# Redesigning a Small Helical Binder Against Cystatin-B

The target is cystatin-B from *Hydra vulgaris*, a member of a family best known for inhibiting cysteine proteases. The binder is a 77-residue minibinder made of four helices. Structures and binding effects here are all computed, not measured, and any of them could be wrong.

Target sequence: MSMPGGTTAMKDATDEVQHIIEKVKDQVLGKVNDALENYKAISFKTQVVAGVNYFIKVDIGNDRYIHLRVFRPLPFDNEKFELHSVQEHKSKEDELKYF

Starting design: EIELTPEQRKKFDKVYDYIMEKEPEYFESVAEGIDKEELEELKEFFKNEMLYYWLQNPDMSKEEFYEYFREEMRKRR

Folding the sequences together gives this model.
Amino acid sequence: MSMPGGTTAMKDATDEVQHIIEKVKDQVLGKVNDALENYKAISFKTQVVAGVNYFIKVDIGNDRYIHLRVFRPLPFDNEKFELHSVQEHKSKEDELKYF
Amino acid sequence: EIELTPEQRKKFDKVYDYIMEKEPEYFESVAEGIDKEELEELKEFFKNEMLYYWLQNPDMSKEEFYEYFREEMRKRR
């Protein structure tokens, strides 16, 4: 069975993924209208481009979720993550997709 | 797309190996989130960027090119 191409299967978030969302938190705060009662990465997918796109489900508290697209550029800077897109008003059950 | 002579390929491969040995942390970090085939694809993207800059400066030593390439990539982000 062929899956849609280009990304890995969804995985549970790791400490690295939590680190990634912390690095872009100020950018997230500038784009969302909701208060962040929590800020915990739940799951993610990746897509290899010239760099890596991370698609991340984030629990923001009170049974509310957002999905982020965060770009990790090619070397030489491991800490230069770029927030490219935010999808608000997600549920726990909303599928993490390309966007 | 870019074709190298065998001599150019040999010289560039040594430069590539040098730089990959100097900067292991990025690929070690990213490897946890992607599979082995994707990691190799990512390395090919990086190698192609390196080749682009190397062809403009093929007479630099590997040490000089490393610093130059590092600077150029940081300017781009």
């Amino acid at each position: 069975m062929s899956m849609p191409g280009g990304t890995t299967a969804m995985k549970d978030a790791t400490d690295e993924v939590q680190h990634i969302i912390e690095k872009v938190k100020d950018q997230v705060l500038g784009k969302v209208n909701d208060a962040l009662e929590n800020y915990k990465a739940i799951s993610f997918k990746t897509q290899v481009v010239a760099g890596v796109n991370y698609f991340i489900k984030v629990d923001i508290g009170n049974d509310r979720y957002i999905h982020l697209r965060v770009f990790r550029p090619l070397p030489f800077d491991n800490e230069k993550f770029e927030l490219h897109s935010v999808q608000e008003h997600k549920s726990k059950e909303d599928e993490l997709k390309y966007f | 797309e870019i074709e190298l002579t065998p001599e150019q390929r040999k010289k560039f491969d040594k430069v590539y190996d040098y730089i990959m040995e100097k900067e292991p942390e990025y690929f070690e970090s990213v490897a946890e989130g992607i599979d082995k085939e994707e990691l190799e694809e990512l390395k090919e993207f990086f190698k192609n960027e390196m080749l682009y800059y190397w062809l403009q400066n093929p007479d630099m030593s590997k040490e000089e090119f490393y610093e130059y390439f590092r600077e150029e990539m940081r300017k781009r982000r």

The starting design sits on two neighbouring patches of the target. The first is the loop P73 to F76. The binder's Y26 and F27, on helix 2, lie against it, with Y26 also hydrogen-bonding to the backbone of P73. F46 on helix 3 covers L74, P75 and F76, while I19, E23, Y66, F69, R70 and M73 gather around the target's F76. The second patch runs from T46 to V52, where the binder's L42 and F45 supply most of the greasy contact and E38 and E41 rest against V48. Between the patches, helix 2 passes close to the target's E16 and R72.

Each round below changes one or two binder residues and compares the result with the reference, meaning the best design so far. A replacement is carried forward only if the new design becomes the reference.

## S29D and E32K

The first round changes two residues on helix 2, S29D and E32K, and the pair is predicted to boost binding. Both replacements carry forward into the new reference. In the starting design, S29 only grazes the target's E16 and R72, and E32 lightly touches K11 and E16. After the change, D29 hydrogen-bonds to the target's N78, though it also sits near E79, which has the same charge. K32 still makes just a light contact with E16. One plausible reason for the gain is charge: E32 places a negative group beside the negative E16, and K32 places a positive one there. Because the two replacements arrive together, neither can be given the credit. The gain also comes despite two losses, the backbone hydrogen bond from G33 to T46 and the contact between I34 and V48.

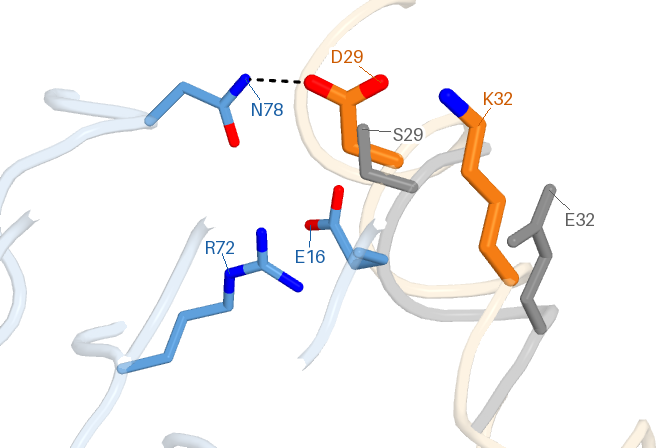
S29D and E32K beside the target's E16, R72 and N78, with the old side chains in gray, the new ones in orange and the target's residues in blue. Dashes in these pictures mark polar contacts in a single prediction; a bond that most other predictions lack is treated as absent in the text.

## E23K and E38Q

This round pairs E23K, in the loop before helix 2, with E38Q on helix 3. Predicted binding is about level with the reference, so neither replacement is kept. E23 rests against the target's F76; K23 keeps that contact, adds P75 and forms a salt bridge with E79. Q38 holds on to what E38 had, a hydrogen bond to T46 and contact with V48, and also reaches T8. Elsewhere the binder loses Y26's contact with N78, D29's hydrogen bond to N78 and R74's salt bridge with D77. The gains and losses may simply offset each other.

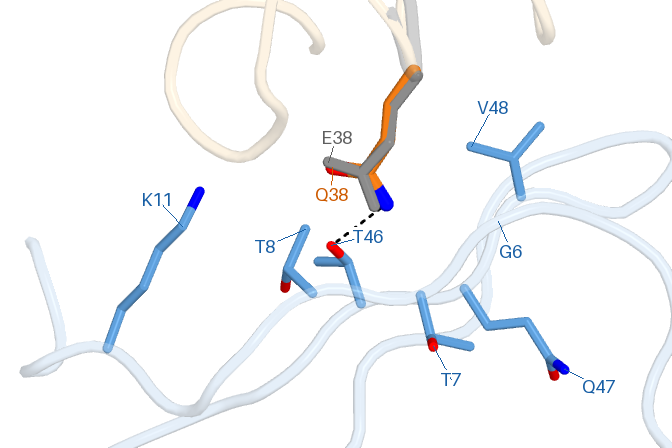
E38Q near the target's T8, T46 and V48.

## G33T

Next comes a single replacement on helix 2, G33T, and it scores above the reference. T33 is carried forward. Glycine has no side chain, so G33 offers the target only a backbone hydrogen bond to K11. T33 keeps that bond and adds a side chain that lies against E16, F44 and Y54, with a further hydrogen bond to Y54. The likely reason for the gain is that a small side chain with both a methyl and a hydroxyl group makes use of a spot that glycine leaves empty.

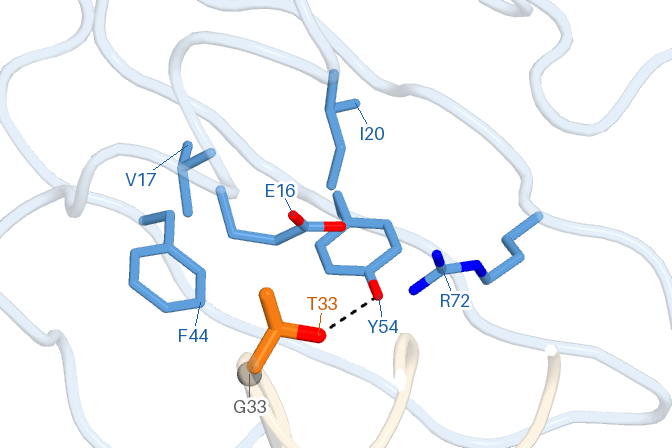
G33T among the target's E16, F44 and Y54.

## L42F

L42 lies on helix 3, in the middle of the interface, and here it becomes phenylalanine. L42F is predicted to bind worse, and the reference keeps its leucine. L42 touches the target's V48, G51, V52 and L74. F42 retains G51, V52 and L74 and picks up P75, but it loses V48, and Y26 loses its contact with P73. Both side chains are hydrophobic, so size is the likelier problem: the larger ring seems to suit this spot less well than leucine does.

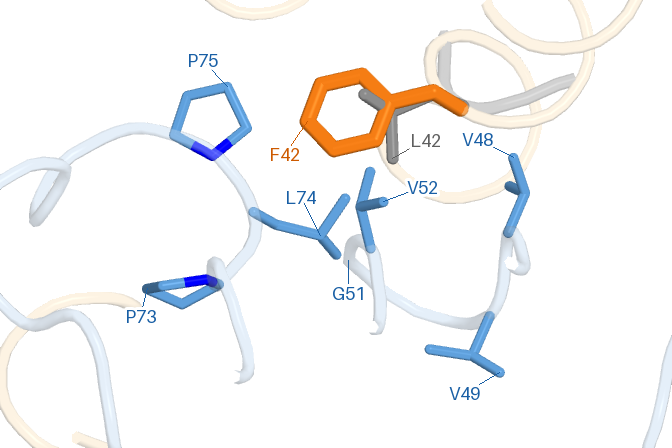
L42F against the target's V48, G51, V52, L74 and P75.

## E41D and E49F

Two helix 3 positions change together in this round, E41D and E49F. The design is predicted to bind about as well as the reference, which stays as it was. D41 keeps E41's contact with the target's V48. E49 merely brushes L74, whereas F49 settles against both A50 and L74. That extra hydrophobic contact brings no predicted benefit, perhaps because T33 loses its contact with E16 and R77 its contact with D77.

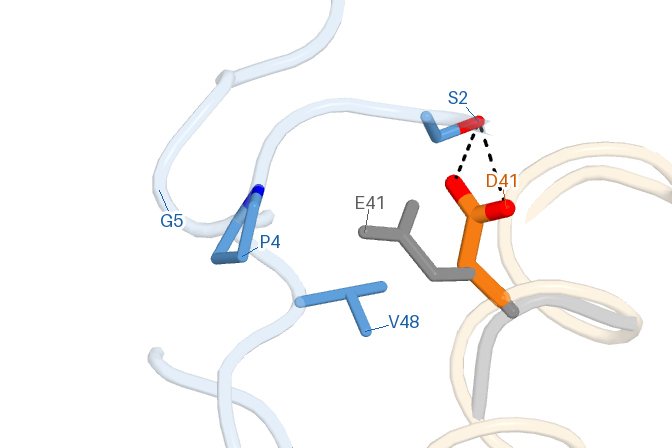
E41D next to the target's V48.

## R70K

R70K swaps one positive side chain for another on helix 4, and predicted binding does not noticeably change. The reference keeps R70. Arginine and lysine both lie against the target's F76 at this position, and no other contact shifts. With charge and contact both preserved, a level result is what one would expect.

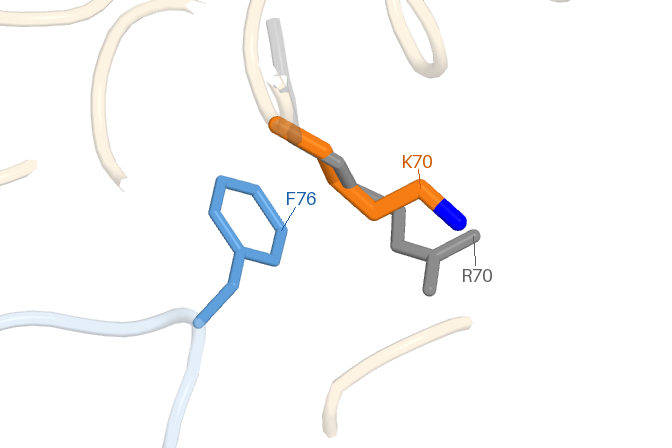
R70K beside the target's F76.

## E23D

This round returns to the loop position 23 with E23D, and predicted binding is weaker. The replacement is dropped. E23 rests against the target's F76, but D23 loses that residue and makes only slight contact with P75. The effects spread to helix 3, where L42 loses L74 and F45 loses both V48 and V49. Aspartate has the same charge as glutamate but is one carbon shorter, so reach is the probable issue. The longer K23, tried earlier alongside E38Q, keeps its hold on F76 and comes out level.

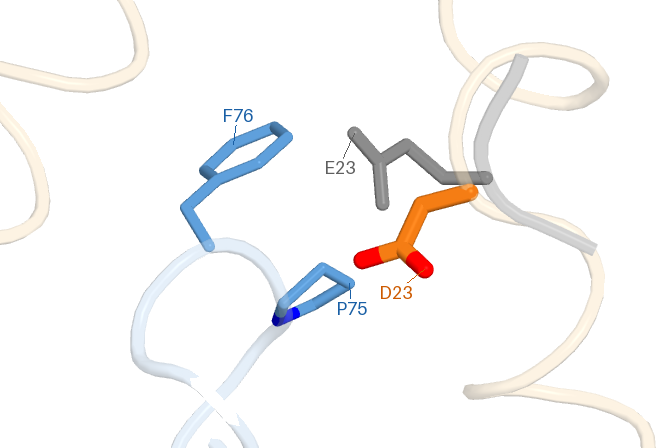
E23D near the target's P75 and F76.

## E25K and F46W

Here E25K on helix 2 is combined with F46W on helix 3, and the pair scores about level with the reference. Neither is carried forward. E25 has no lasting contact with the target, and K25 manages only a light touch on N78. W46 covers the same three target residues as F46: L74, P75 and F76. Since one large aromatic replaces another, it is reasonable that the contacts hold. R77 gains a hydrogen bond to the backbone of L74, while M73 loses its contact with that same residue.

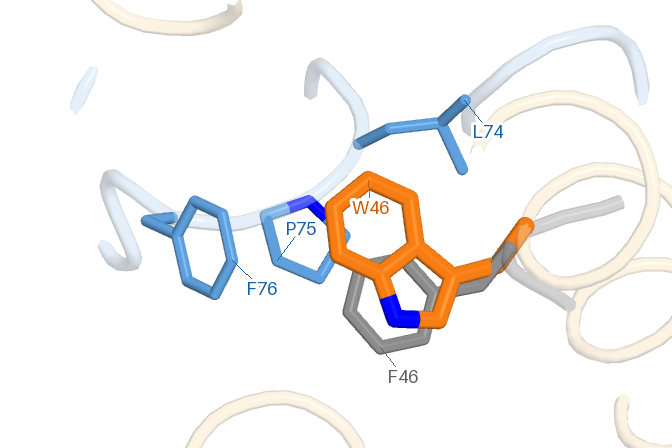
F46W over the target's L74, P75 and F76.

## F27N

F27N replaces an aromatic residue on helix 2 with a polar one, and it is predicted to diminish binding. The reference retains F27. The phenylalanine lies against the target's P75; N27 has no steady contact with the target at all. Its neighbour Y26 suffers too, losing R72, P73 and the hydrogen bond to P73's backbone. The likely explanation is that a small polar side chain cannot replace the hydrophobic surface that F27 offers to proline.

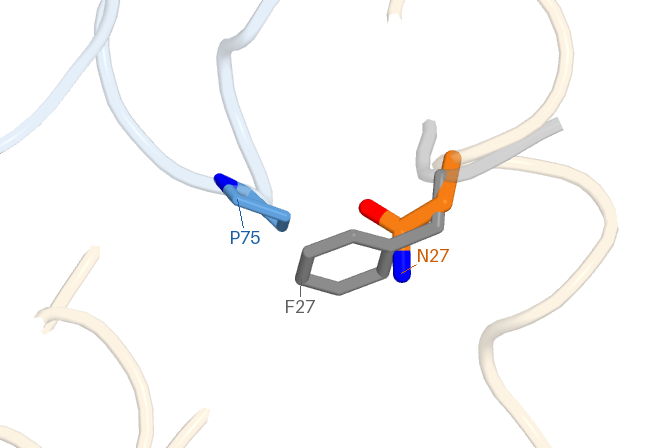
F27N facing the target's P75.

## F45I

At position 45 on helix 3, F45I leaves predicted binding about where it was, and the reference is unchanged. F45 touches the target's V48, V49 and A50, while I45 keeps only A50. The lost contacts would suggest a penalty, yet none is predicted. Isoleucine is still hydrophobic, which may be enough here.

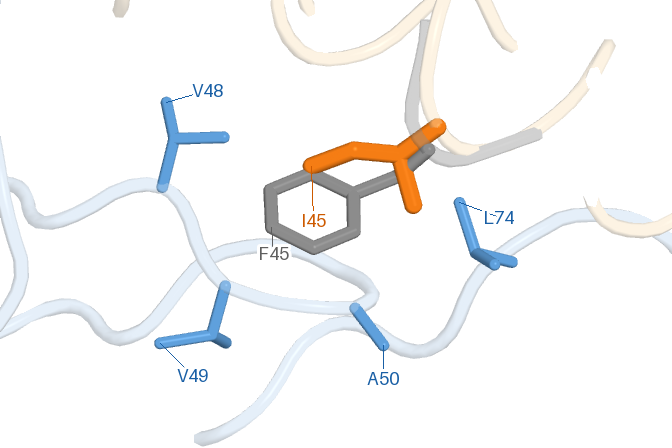
F45I by the target's V48, V49 and A50.

## E41R

E41R reverses the charge at a helix 3 position, and the design is predicted to bind neither better nor worse than the reference. E41 stays. Its contact with the target's V48 shrinks to a light touch with R41, and R77 loses both its contact and its salt bridge with D77. V48 is uncharged, so the sign of the charge facing it may matter little.

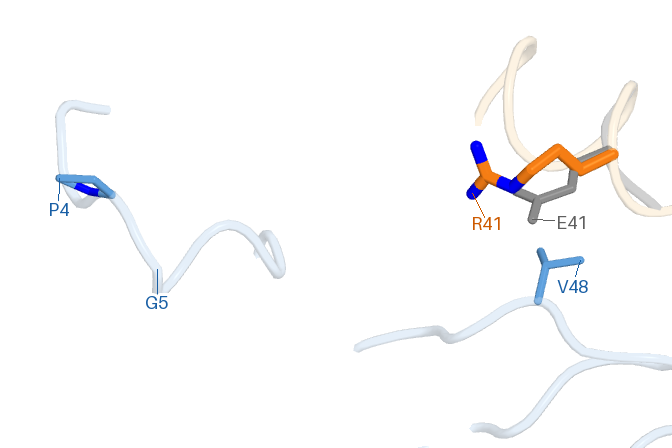
E41R near the target's V48.

## R74K

R74K, on helix 4, is another exchange of like charges, and again there is no clear predicted change. The reference keeps R74. The arginine lightly touches the target's F76 and D77, and K74 keeps only the touch on F76. R77's salt bridge with D77 also disappears. A side chain with so little contact probably has little to lose.

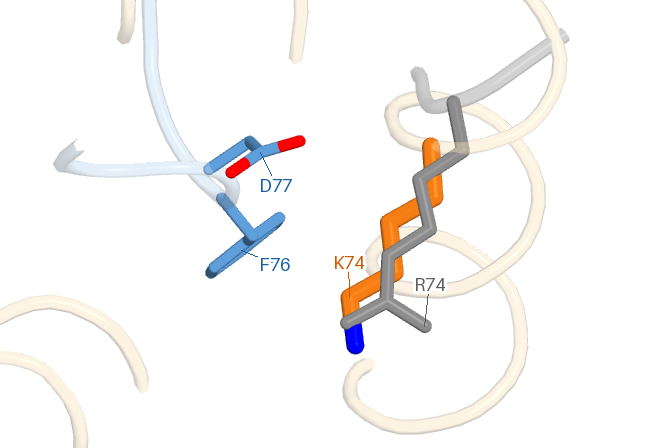
R74K beside the target's F76 and D77.

## Y26L and K32R

Two helix 2 residues change in this round, Y26L and K32R, and together they score level with the reference. Both are set aside. Y26 spans the target's R72, P73, L74 and P75 and hydrogen-bonds to P73's backbone. L26 has no hydroxyl group, so that bond is gone, and its contacts narrow to P75 and F76. Meanwhile K32, which lies against E16, gives way to R32, which forms a salt bridge with it. R77 also gains contact with E82, while D29 now sits near the like-charged E16. The new salt bridge may be hiding a cost at position 26, but the pair cannot settle that.

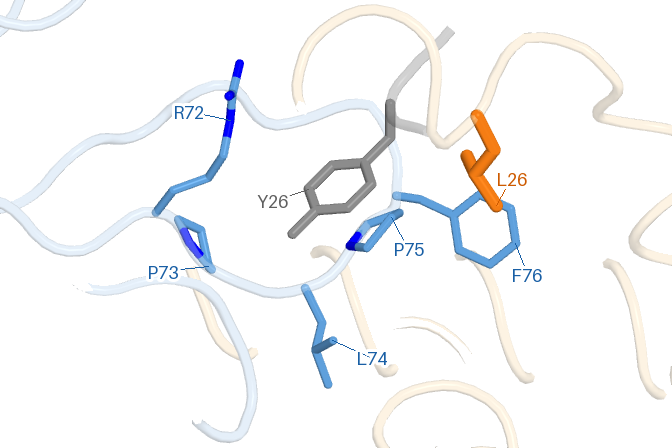
Y26L against the target's R72, P73, L74, P75 and F76.

## E49D

E49D shortens an acidic side chain on helix 3, with no real difference in predicted binding. The reference keeps E49. Glutamate and aspartate alike only brush the target's L74, so there is little here for the change to disturb.

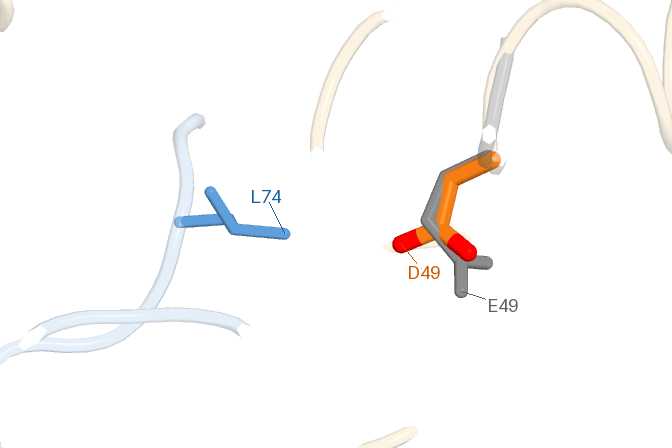
E49D near the target's L74.

## E37L and F45K

This round joins two helix 3 replacements, E37L and F45K, and predicted binding is again about equal to the reference. Neither is kept. E37 touches the target's M1, but L37 finds no steady partner. K45 still lies against V48 and V49, although it loses A50. T33 also gives up its contacts with E16 and F44. These losses do not show up as a penalty, and the contacts do not say why.

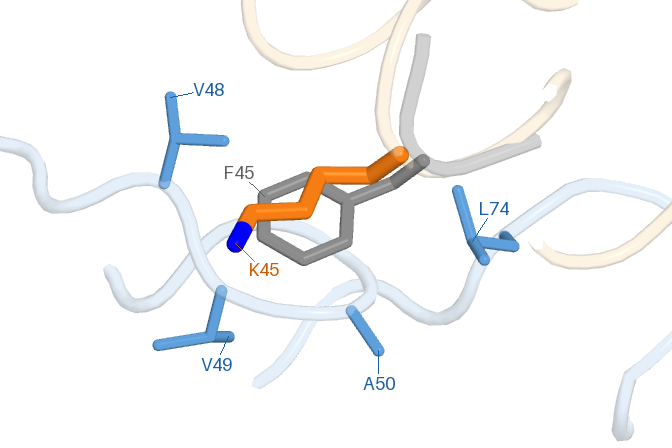
F45K by the target's V48, V49 and A50.

## F45V

With F45V, position 45 receives a smaller hydrophobic residue, and the design scores neither above nor below the reference in any clear way. F45 remains. V45 makes only light contact with the target's V48, V49, A50 and L74, where the phenylalanine has a firmer hold on the first three. R77 loses its contact with D77. As with I45, less contact brings no evident predicted cost.

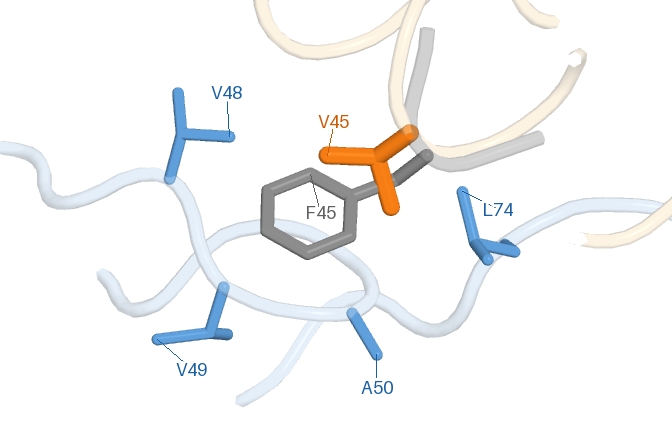
F45V among the target's V48, V49, A50 and L74.

## M73T and R77E

M73T on helix 4 is paired with R77E at the binder's last residue, and the result is predicted to bind about as well as the reference. Both are left behind. M73 lies against the target's L74 and F76, whereas T73 only skims P75 and F76. R77 holds a salt bridge with D77; E77, now negative, cannot, and makes just faint contact with P73 and K80. F46 loses L74 as well. The contacts suggest a weaker design, and they do not explain the level prediction.

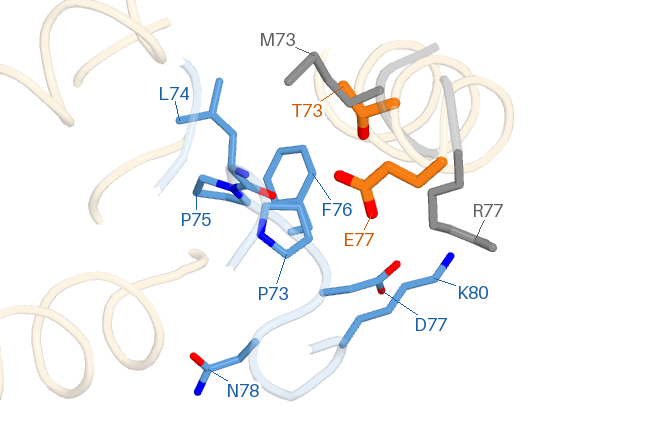
M73T and R77E around the target's L74, F76, D77 and K80.

## E37N

E37N tests position 37 by itself, and predicted binding holds steady. The reference keeps E37. N37 loses the contact with the target's M1, just as L37 does, and R77 loses its contact with D77. The touch on M1 appears to contribute little.

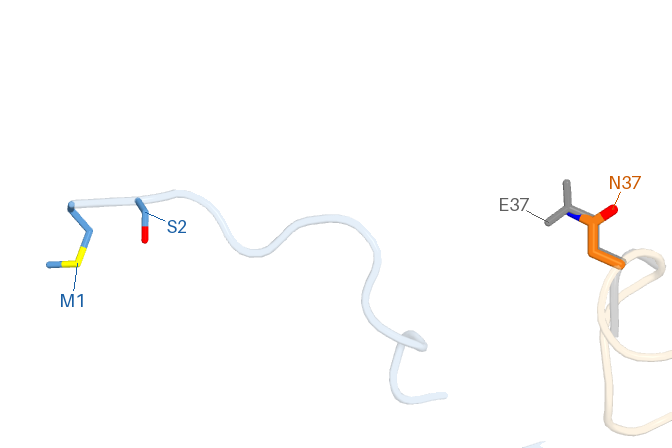
E37N near the target's M1.

## The best design

The best design carries three replacements, S29D, E32K and G33T, and it is predicted to bind far better than the starting design.

Final design: EIELTPEQRKKFDKVYDYIMEKEPEYFEDVAKTIDKEELEELKEFFKNEMLYYWLQNPDMSKEEFYEYFREEMRKRR

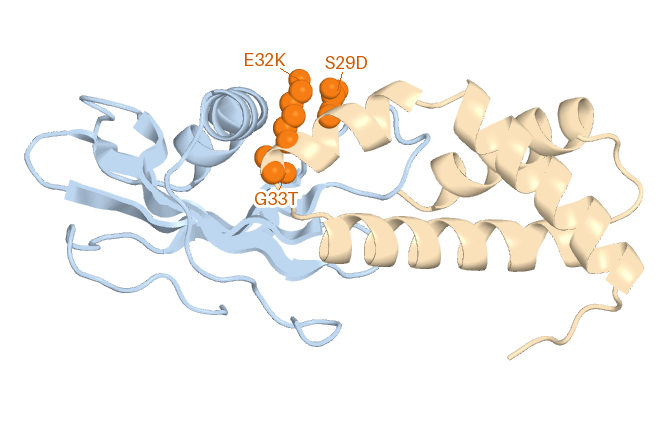
The whole final complex, with the target in pale blue, the binder in pale orange and the side chains that differ from the start as orange spheres.

## What this target wants from a binder

The predictions favor a binder that covers the target's P73 to F76 loop with hydrophobic side chains. Position 27 is the clearest case: phenylalanine meets P75 there, and polar asparagine is predicted to cost binding. Position 46 also carries an aromatic residue, and tryptophan keeps its contacts, though it was tried only alongside E25K. At position 23, a side chain long enough to reach F76 is favored over aspartate.

Against V48 to V52, the predictions favor leucine at position 42 and advise against the bulkier phenylalanine. Position 45 is more forgiving. Isoleucine and valine both come out level there, as does lysine when paired with E37L.

Near E16, F44 and Y54, a small side chain that can also hydrogen-bond is favored at position 33, where threonine improves on glycine. Aspartate at 29 with lysine at 32 is favored as a pair, and how much each contributes remains open. A positive residue at 32 makes sense beside E16, and arginine there forms a salt bridge, but it was tested only together with Y26L. That pairing also leaves the value of Y26 unsettled.

Positions 37, 41, 49, 70 and 74 tolerate the changes tried, some of them only in pairs, so they look like poor places to seek large gains. The contact between R77 and D77 comes and goes with no clear predicted effect. The broader lesson is to avoid leaving P75 without a hydrophobic partner, shortening the reach to F76 or crowding position 42, and to treat a count of contacts as a guide, not a verdict.